A nanobody against the quinol monooxygenase YgiN

The starting design is a 126-residue nanobody that lays its CDR3 loop along a strand of its target, the quinol monooxygenase YgiN from Pseudonocardia endophytica, and rests its framework against the neighbouring helical stretch.

Target sequence: MVARYRTAPADADDVARLLVDYAPQVRDEPGCVSFVAARSPDDPASFVLLEHYRDQSAFDQHVNSEHYAAVARDKIRPLLTERAVEFYDTVE

Starting design: QVQLQESGGGLVAAGGSLRLSCAASGNTFLINEMGWYRQAPGKERELVASIDIGGDINYADSVKGRFTISRDNAKNTVYLAMASLKPEDTAVYYCAAIPSFYERGNPNRLIEIYYWGQGTQVTVSS

The two are predicted to dock like this:
């Protein structure tokens, strides 16, 4: 899964900080293969999240997790102006 | 474009009740989620309650059992009934409307765009 976030410029540093706190909690999920959050060097209000979960059940557990609700839903999303999500199957 | 008009804020005594409303106008066809967020002085904006077009609801833990979100899809209007208000509920309350759509019709490419109201002050006196 690829997620793209856009924020107001004034909120970008707060989103970056929240992603630093959030990422280790996602990586600790048994079903999380990898989770990388990156910020655009040319547009500091633009972020990409590269997320890989083992299967649909692992992804469902991710979106139902306490840290998803407490950080992603309750703190990060209120700072966004746009969110895009793209789903992919791994080639392997 | 989506425009949001909030109403119903004000000053109320602790233990009292208020009802917020927010009407969406403009290009409202694709609005999936609507909700209420709040920001107290010196704090970050946080979710209070959200409801999608199918009726799925989320509440922040701090308001569960006291606040009720509801939605009139025909009017593109969301409501927040606030009961048992506490001084800690004092904040500016923002309405949000989040249209969503599939880019180029592709169900694997979801786009969400966030529209925010100007905010309405809620003050709960002790």
């Amino acid at each position: 899964m690829v997620a793209r976030y856009r924020t107001a410029p004034a909120d970008a540093d707060d989103v970056a900080r929240l992603l630093v706190d959030y990422a280790p909690q996602v990586r600790d999920e048994p079903g999380c293969v990898s989770f990388v959050a990156a910020r655009s060097p040319d547009d500091p209000a633009s972020f990409v999240l590269l997320e890989h979960y083992r299967d649909q059940s692992a992804f469902d557990q991710h979106v139902n997790s306490e840290h998803y609700a407490a950080v992603a839903r309750d703190k990060i999303r209120p700072l966004l102006t746009e969110r895009a999500v793209e789903f992919y199957d791994t080639v392997e | 474009q989506v425009q949001l008009q909030e109403s119903g804020g004000g000053l109320v005594a602790a233990g009292g009740s208020l009802r917020l409303s927010c009407a969406a106008s403009g290009n409202t066809f694709l609005i999936n989620e609507m909700g209420w967020y709040r920001q107290a002085p010196g704090k970050e904006r946080e979710l209070v309650a959200s409801i999608d077009i199918g009726g799925d609801i989320n509440y922040a833990d701090s308001v569960k059992g006291r606040f009720t979100i509801s939605r009139d899809n025909a009017k593109n209007t969301v409501y927040l009934a606030m009961a048992s208000l506490k001084p800690e509920d004092t904040a500016v309350y923002y309405c949000a409307a989040i249209p969503s759509f599939y880019e180029r019709g592709n169900p694997n490419r979801l786009i969400e765009i966030y529209y925010w109201g100007q905010g309405t002050q809620v003050t709960v006196s002790s």

Residues are numbered sequentially along each chain, without an antibody numbering scheme. In CDR3, the binder's Asn108, Leu110, Glu112 and Tyr114 form backbone hydrogen bonds with the target's Phe87, Val85, Arg83 and Thr81, respectively, much as strands pair in a sheet. Framework residues Tyr37, Arg45 and Trp116 gather around target Pro78, while the binder's Leu47 and Asn58 meet target Arg73.

Nothing here has been measured: all structures and outcomes are computed predictions. Each mutant is made from, and compared with, the working design, meaning the best one so far.

1. After R109W, how well does the nanobody bind? Probably less well than before. The binder's Arg109 lies against target Glu86, and with tryptophan there the model cannot place the nanobody reliably. A bulky, neutral ring may be a poor substitute for a flexible, positive side chain beside an acidic residue.

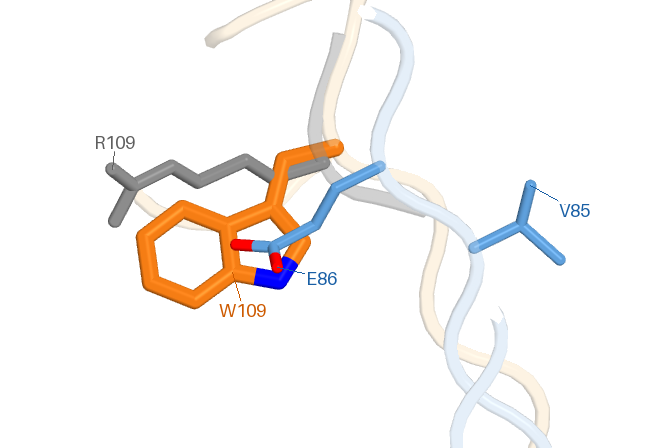
R109W beside target Val85 and Glu86, with the old side chain in gray, the new one in orange and target residues in blue. Dashes in these pictures mark polar contacts in a single prediction; some don't hold up in repeat predictions, and the text doesn't count them.

2. Which direction does binding move with N58D? Nowhere much; the prediction stays flat. In CDR2, Asn58 touches target Arg73 and hydrogen bonds to it, and aspartate turns that bond into a salt bridge. Charge pairing may add little where a polar contact already exists, since charged groups are also costly to pull away from water. The mutation is not kept.

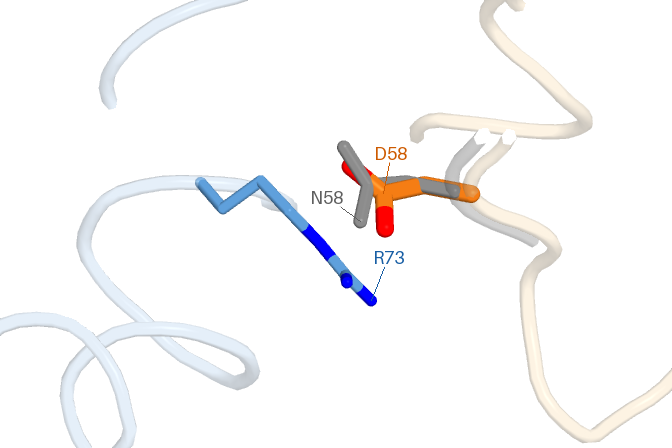
N58D next to target Arg73.

3. If I111F/I113S/Y114F were the only difference from the working design, would binding remain the same? No, it is predicted to fall sharply. Originally, binder Ile111 rests on target Ala84, Ile113 grazes target Thr81, and Tyr114 covers target Leu80, Thr81 and Glu82. The mutant has no dependable bound arrangement, and with three changes at once, this result cannot single out a cause.

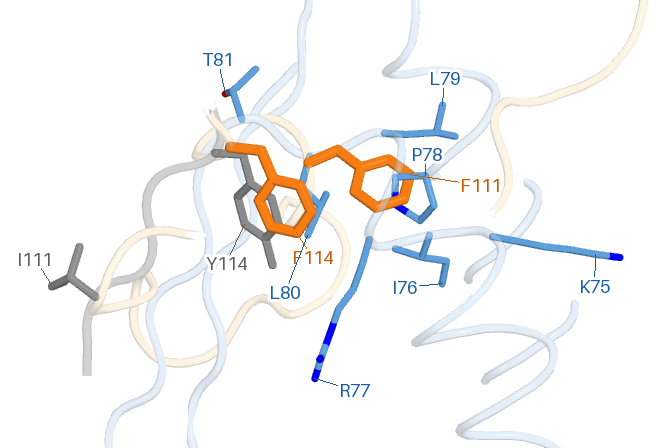
Y114F and I111F laid onto the earlier design's pose, with target residues Lys75 through Thr81.

4. How well does the nanobody bind after R109K? Probably about as well as before. Lysine keeps the contact that arginine makes with target Glu86, though it also sits near the like charge of target Arg4. One long, positive side chain seems able to stand in for another here. The working design stays as it is.

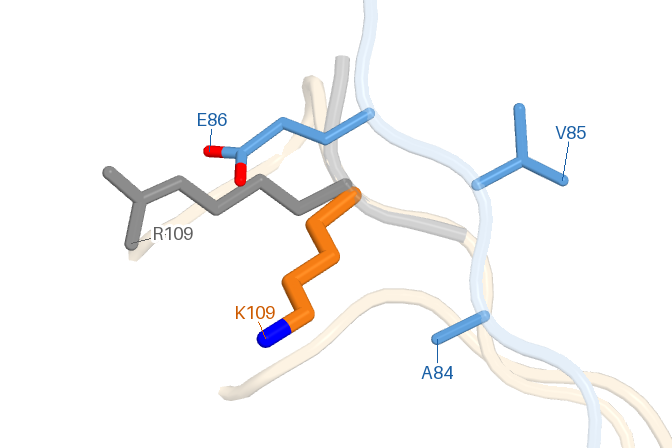
R109K alongside target Ala84, Val85 and Glu86.

5. Which way does binding move with R109A/I113F/Y114K? Steeply downward, in the prediction. These mutations shorten the side chain facing target Glu86, enlarge one that only brushes target Thr81, and replace the ring over target Leu80 to Glu82 with a charged chain. Any of them could contribute, and the modelled complex is too uncertain to show which contacts survive.

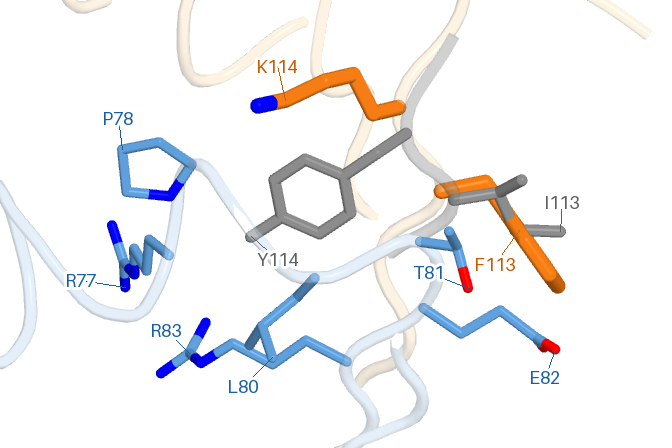
Y114K and I113F near target Arg77, Pro78 and Leu80 through Arg83.

6. Would binding remain the same with Y114T alone? No, a large decrease is expected. The binder's Tyr114 spreads across target Leu80, Thr81 and Glu82, and with threonine the nanobody finds no convincing position. Threonine retains a hydroxyl but is short and branched, so it probably cannot cover the surface that the ring does.

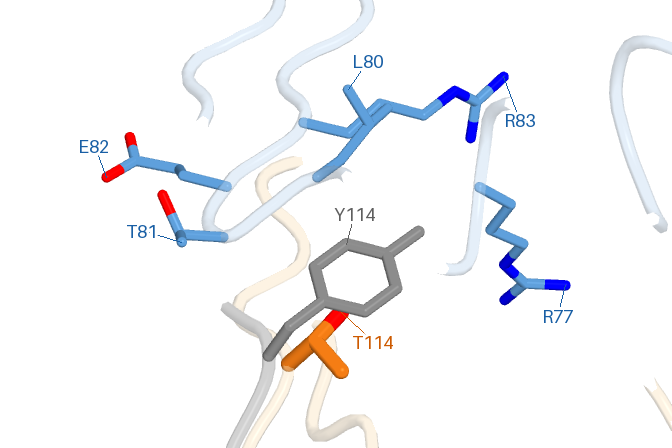
Y114T with target Arg77 and Leu80 through Arg83.

7. After Y114Q, how well does the nanobody bind? Probably far less well than before. Glutamine reaches further than threonine, yet again no reliable complex emerges. Length and hydrogen bonding capacity appear to be no replacement for a flat aromatic face against target Leu80 to Glu82.

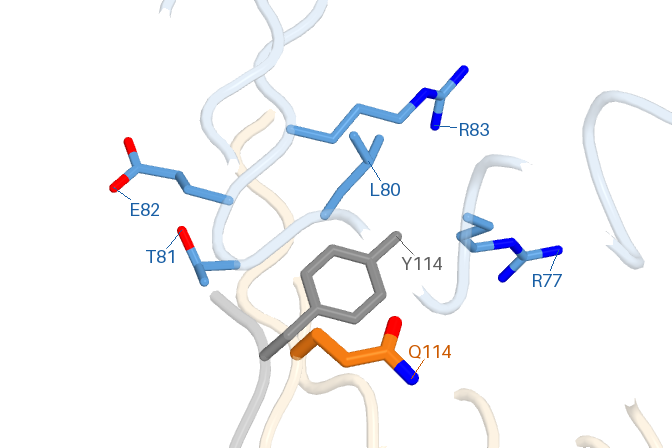
Y114Q with target Arg77 and Leu80 through Arg83.

8. Which direction does binding take with N108W? Downward, according to the model. The binder's Asn108 touches target Phe87 and shares a backbone hydrogen bond with it at one end of the paired strands. Two aromatic rings can stack well, but this mutant's placement is uncertain, perhaps because tryptophan is too large or alters the loop's shape.

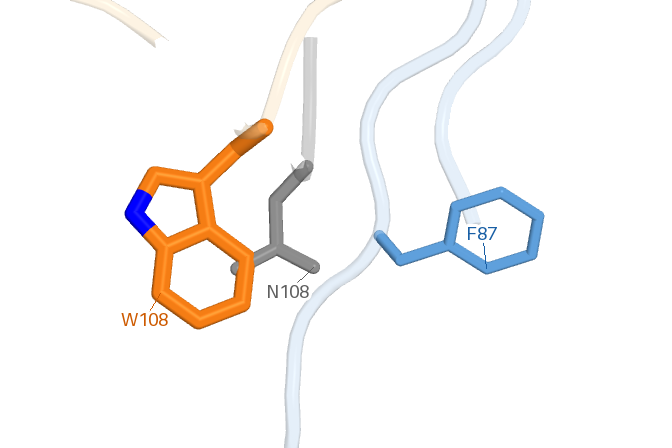
N108W beside target Phe87.

9. If L110I were the only change, would binding remain the same? Yes, it is predicted to hold roughly steady. Leucine and isoleucine both make the backbone hydrogen bond to target Val85. A main-chain contact plausibly cares little which of two similar hydrophobic side chains is attached. The starting design remains the working design.

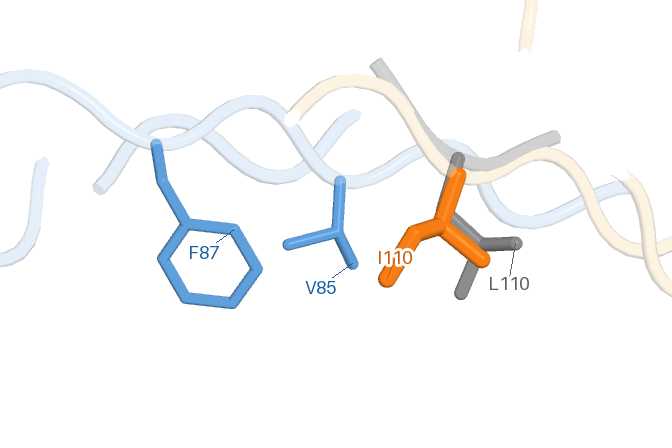
L110I near target Val85 and Phe87.

10. How well does the nanobody bind after Y114F by itself? Probably far better than before. Phenylalanine keeps tyrosine's contacts with target Leu80, Thr81 and Glu82, including the backbone bond, and also reaches target Arg77 and Arg83. Elsewhere, binder Leu110 settles against target Val85 and binder Asn106 gains a hydrogen bond to target Glu86. Losing the hydroxyl may let the ring nestle closer to the nonpolar stems of the arginines. Y114F is carried forward, and its result suggests that the loss in mutant 3 involves I111F, I113S or both.

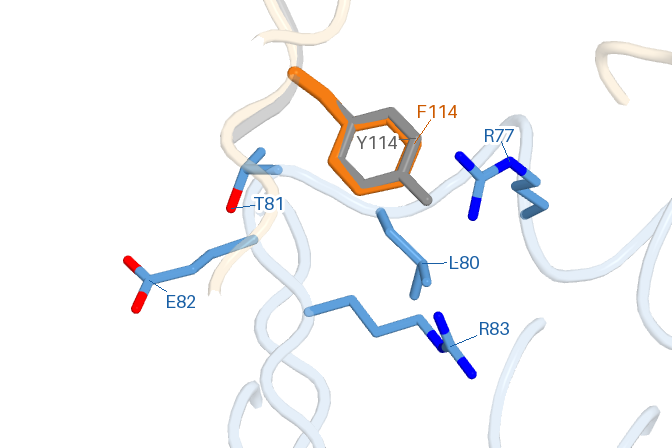
Y114F with target Arg77 and Leu80 through Arg83.

11. Where does binding go with E112D? Far down, the model predicts. In the working design, Glu112 forms salt bridges with target Arg77 and Arg83, plus a backbone bond to the latter. With aspartate, the complex is no longer well defined. The charge is unchanged but the side chain is one carbon shorter, which suggests that reach matters for engaging both arginines.

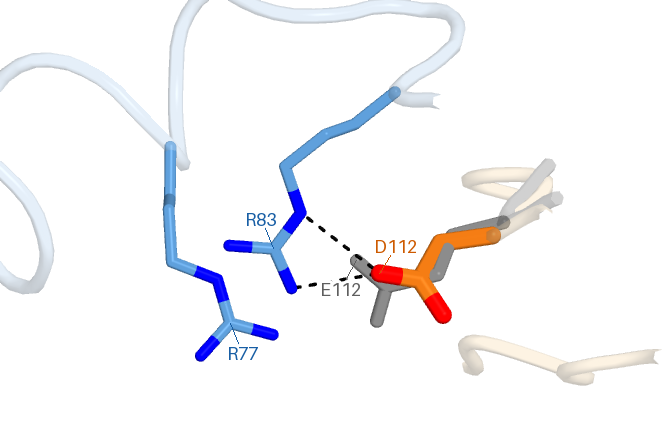
E112D with target Arg77 and Arg83.

12. Would binding stay the same with N106R/R109L/F114V? No, it is expected to drop a long way. Beforehand, binder Asn106 and Arg109 both contact target Glu86, and Phe114 lies against target Arg77 and Leu80 to Arg83. Afterwards the model has no trustworthy placement. Losing the ring is a plausible cause, given mutants 6 and 7, but the three effects cannot be separated.

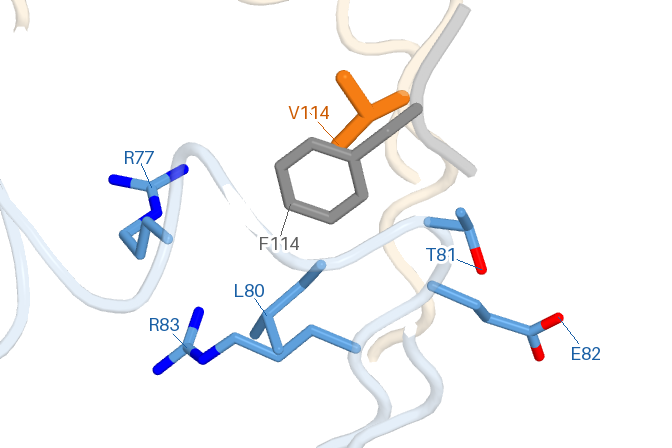
F114V with target Arg77 and Leu80 through Arg83.

13. After N58D, now on the Phe114 background, how well does the nanobody bind? Probably about as well as before. The hydrogen bond to target Arg73 again becomes a salt bridge. Meanwhile target Glu86 trades its hydrogen bond with binder Asn106 for a salt bridge with binder Arg109. These exchanges may simply balance out, and the mutation is not adopted here.

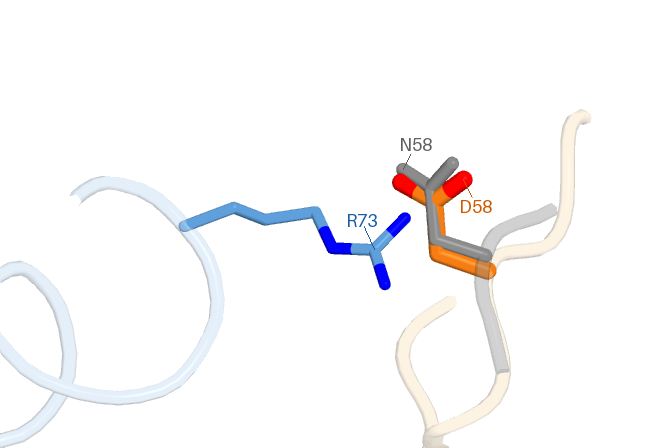
N58D next to target Arg73.

14. Which direction does binding move with N58D/R104P/R109K? Upward, by prediction. Binder Asp58 pairs with target Arg73, and Lys109 stays on target Glu86 without arginine's contact with target Ala84 or its closeness to target Arg4. Binder position 104 has no lasting target contact as either residue, although proline could stiffen CDR3. N58D and R109K each change little in earlier mutants, and R104P is untested alone, so the credit belongs to the combination. All three enter the working design.

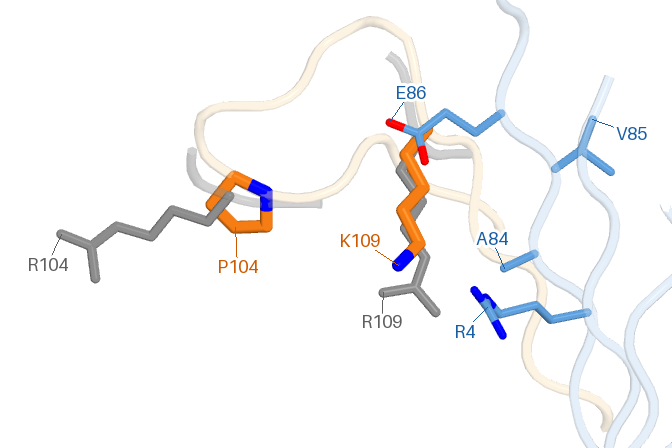
R109K and R104P with target Arg4, Ala84, Val85 and Glu86.

15. If F29R were the only difference, would binding remain the same? Yes, it is expected to be about level. Neither residue at this CDR1 position engages the target consistently. Elsewhere, the backbone of binder Tyr59 gains a hydrogen bond to target Arg73, while binder Trp116 loses one to the backbone of target Leu80. The working design keeps Phe29.

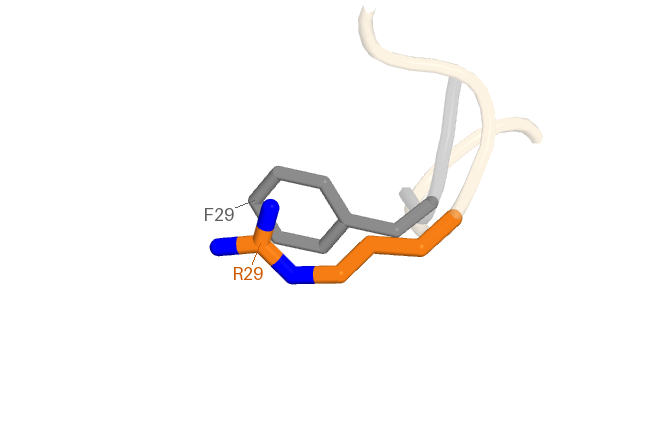
F29R, with no target residue close enough to be drawn.

16. How well does the nanobody bind after Y102P? Probably much as it did. This CDR3 position makes no persistent contact with the target before or after, and the loop appears to tolerate proline without benefiting from it. The mutation is left behind.

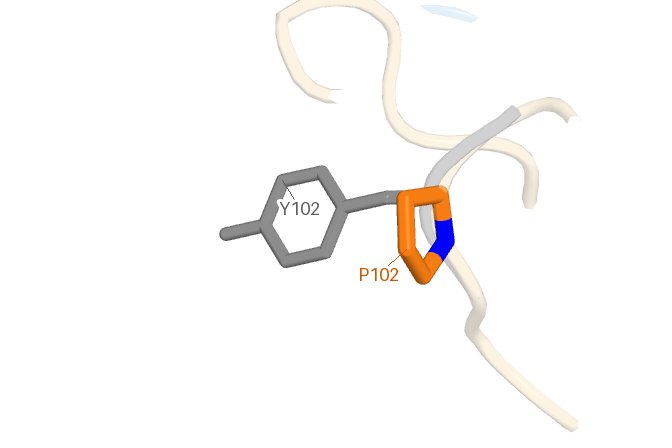
Y102P, with no target residue near enough to appear.

17. Which way does binding move with D56S? Upward, in the model. Neither aspartate nor serine at this CDR2 position holds a contact with the target. The backbone of binder Tyr59 gains a hydrogen bond to target Arg73, and binder Arg45 loses its packing against target Pro78. That same new bond appears in mutant 15 without benefit, so the contacts do not explain the gain. D56S joins the working design.

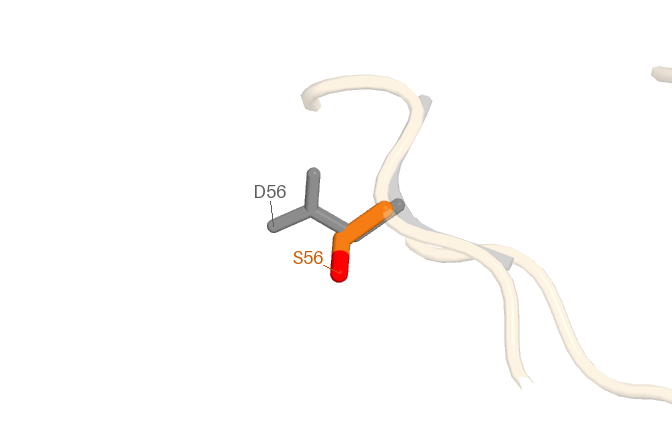
D56S, with no target residue close enough to be drawn.

18. Would binding remain the same with the reversal F114Y? No, a large decrease is predicted. Tyrosine still covers target Leu80 to Glu82 and keeps the backbone bond, but the ring's contact with target Arg77 disappears, as does the salt bridge from binder Glu112 to that arginine. This mirrors mutant 10 and suggests that the hydroxyl disturbs how the arginine fits against both binder residues. Phe114 stays.

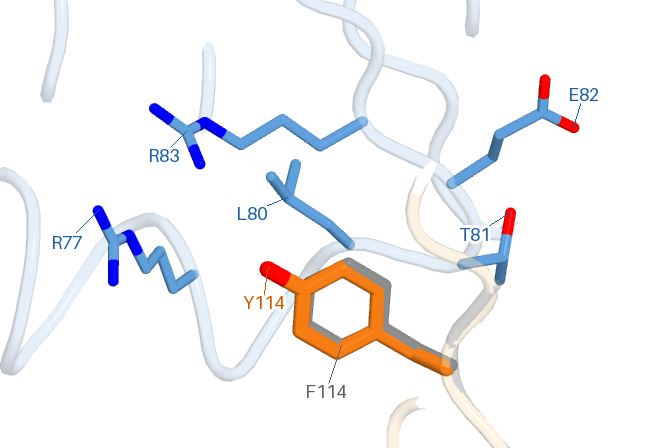
F114Y with target Arg77 and Leu80 through Arg83.

The best design overall is mutant 17, which carries D56S/N58D/R104P/R109K/Y114F. It has a confidently modelled interface and is predicted to bind far better than the starting design.

Final design: QVQLQESGGGLVAAGGSLRLSCAASGNTFLINEMGWYRQAPGKERELVASIDIGGSIDYADSVKGRFTISRDNAKNTVYLAMASLKPEDTAVYYCAAIPSFYEPGNPNKLIEIFYWGQGTQVTVSS

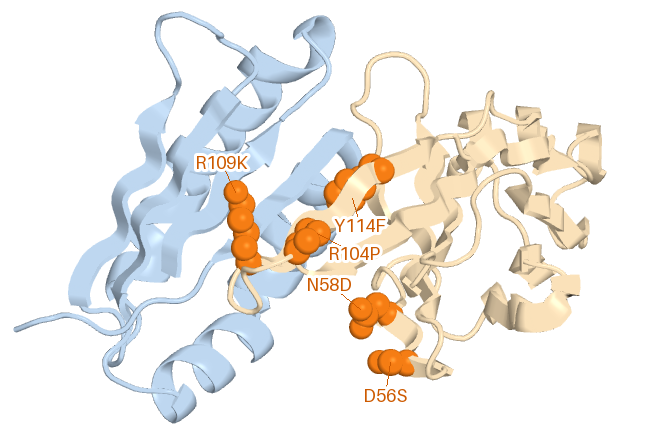
The whole final complex, with the target in pale blue, the binder in pale orange and the side chains that differ from the start as orange spheres.

For this target, the predictions favor a binder whose CDR3 backbone pairs with the stretch from target Thr81 to Phe87, while framework Tyr37 and Trp116 flank target Pro78. The clearest side-chain preferences are for phenylalanine at binder position 114, an aromatic ring without a hydroxyl, and glutamate at 112, long enough to reach target Arg77 and Arg83.

Around that core, the predictions favor arginine or lysine at binder position 109, beside target Glu86. They accept leucine or isoleucine at 110, and asparagine or aspartate at 58, facing target Arg73. Away from direct contact, binder Ser56 is favored, as is Pro104 in company with Asp58 and Lys109, though the reasons are uncertain.

The binder changes they disfavor are tyrosine, threonine or glutamine at 114, the shorter aspartate at 112, and tryptophan at 108 or 109. Replacing Ile111 and Ile113 together also looks risky. Against this surface, even a single hydroxyl or methylene group can make a large difference to predicted binding.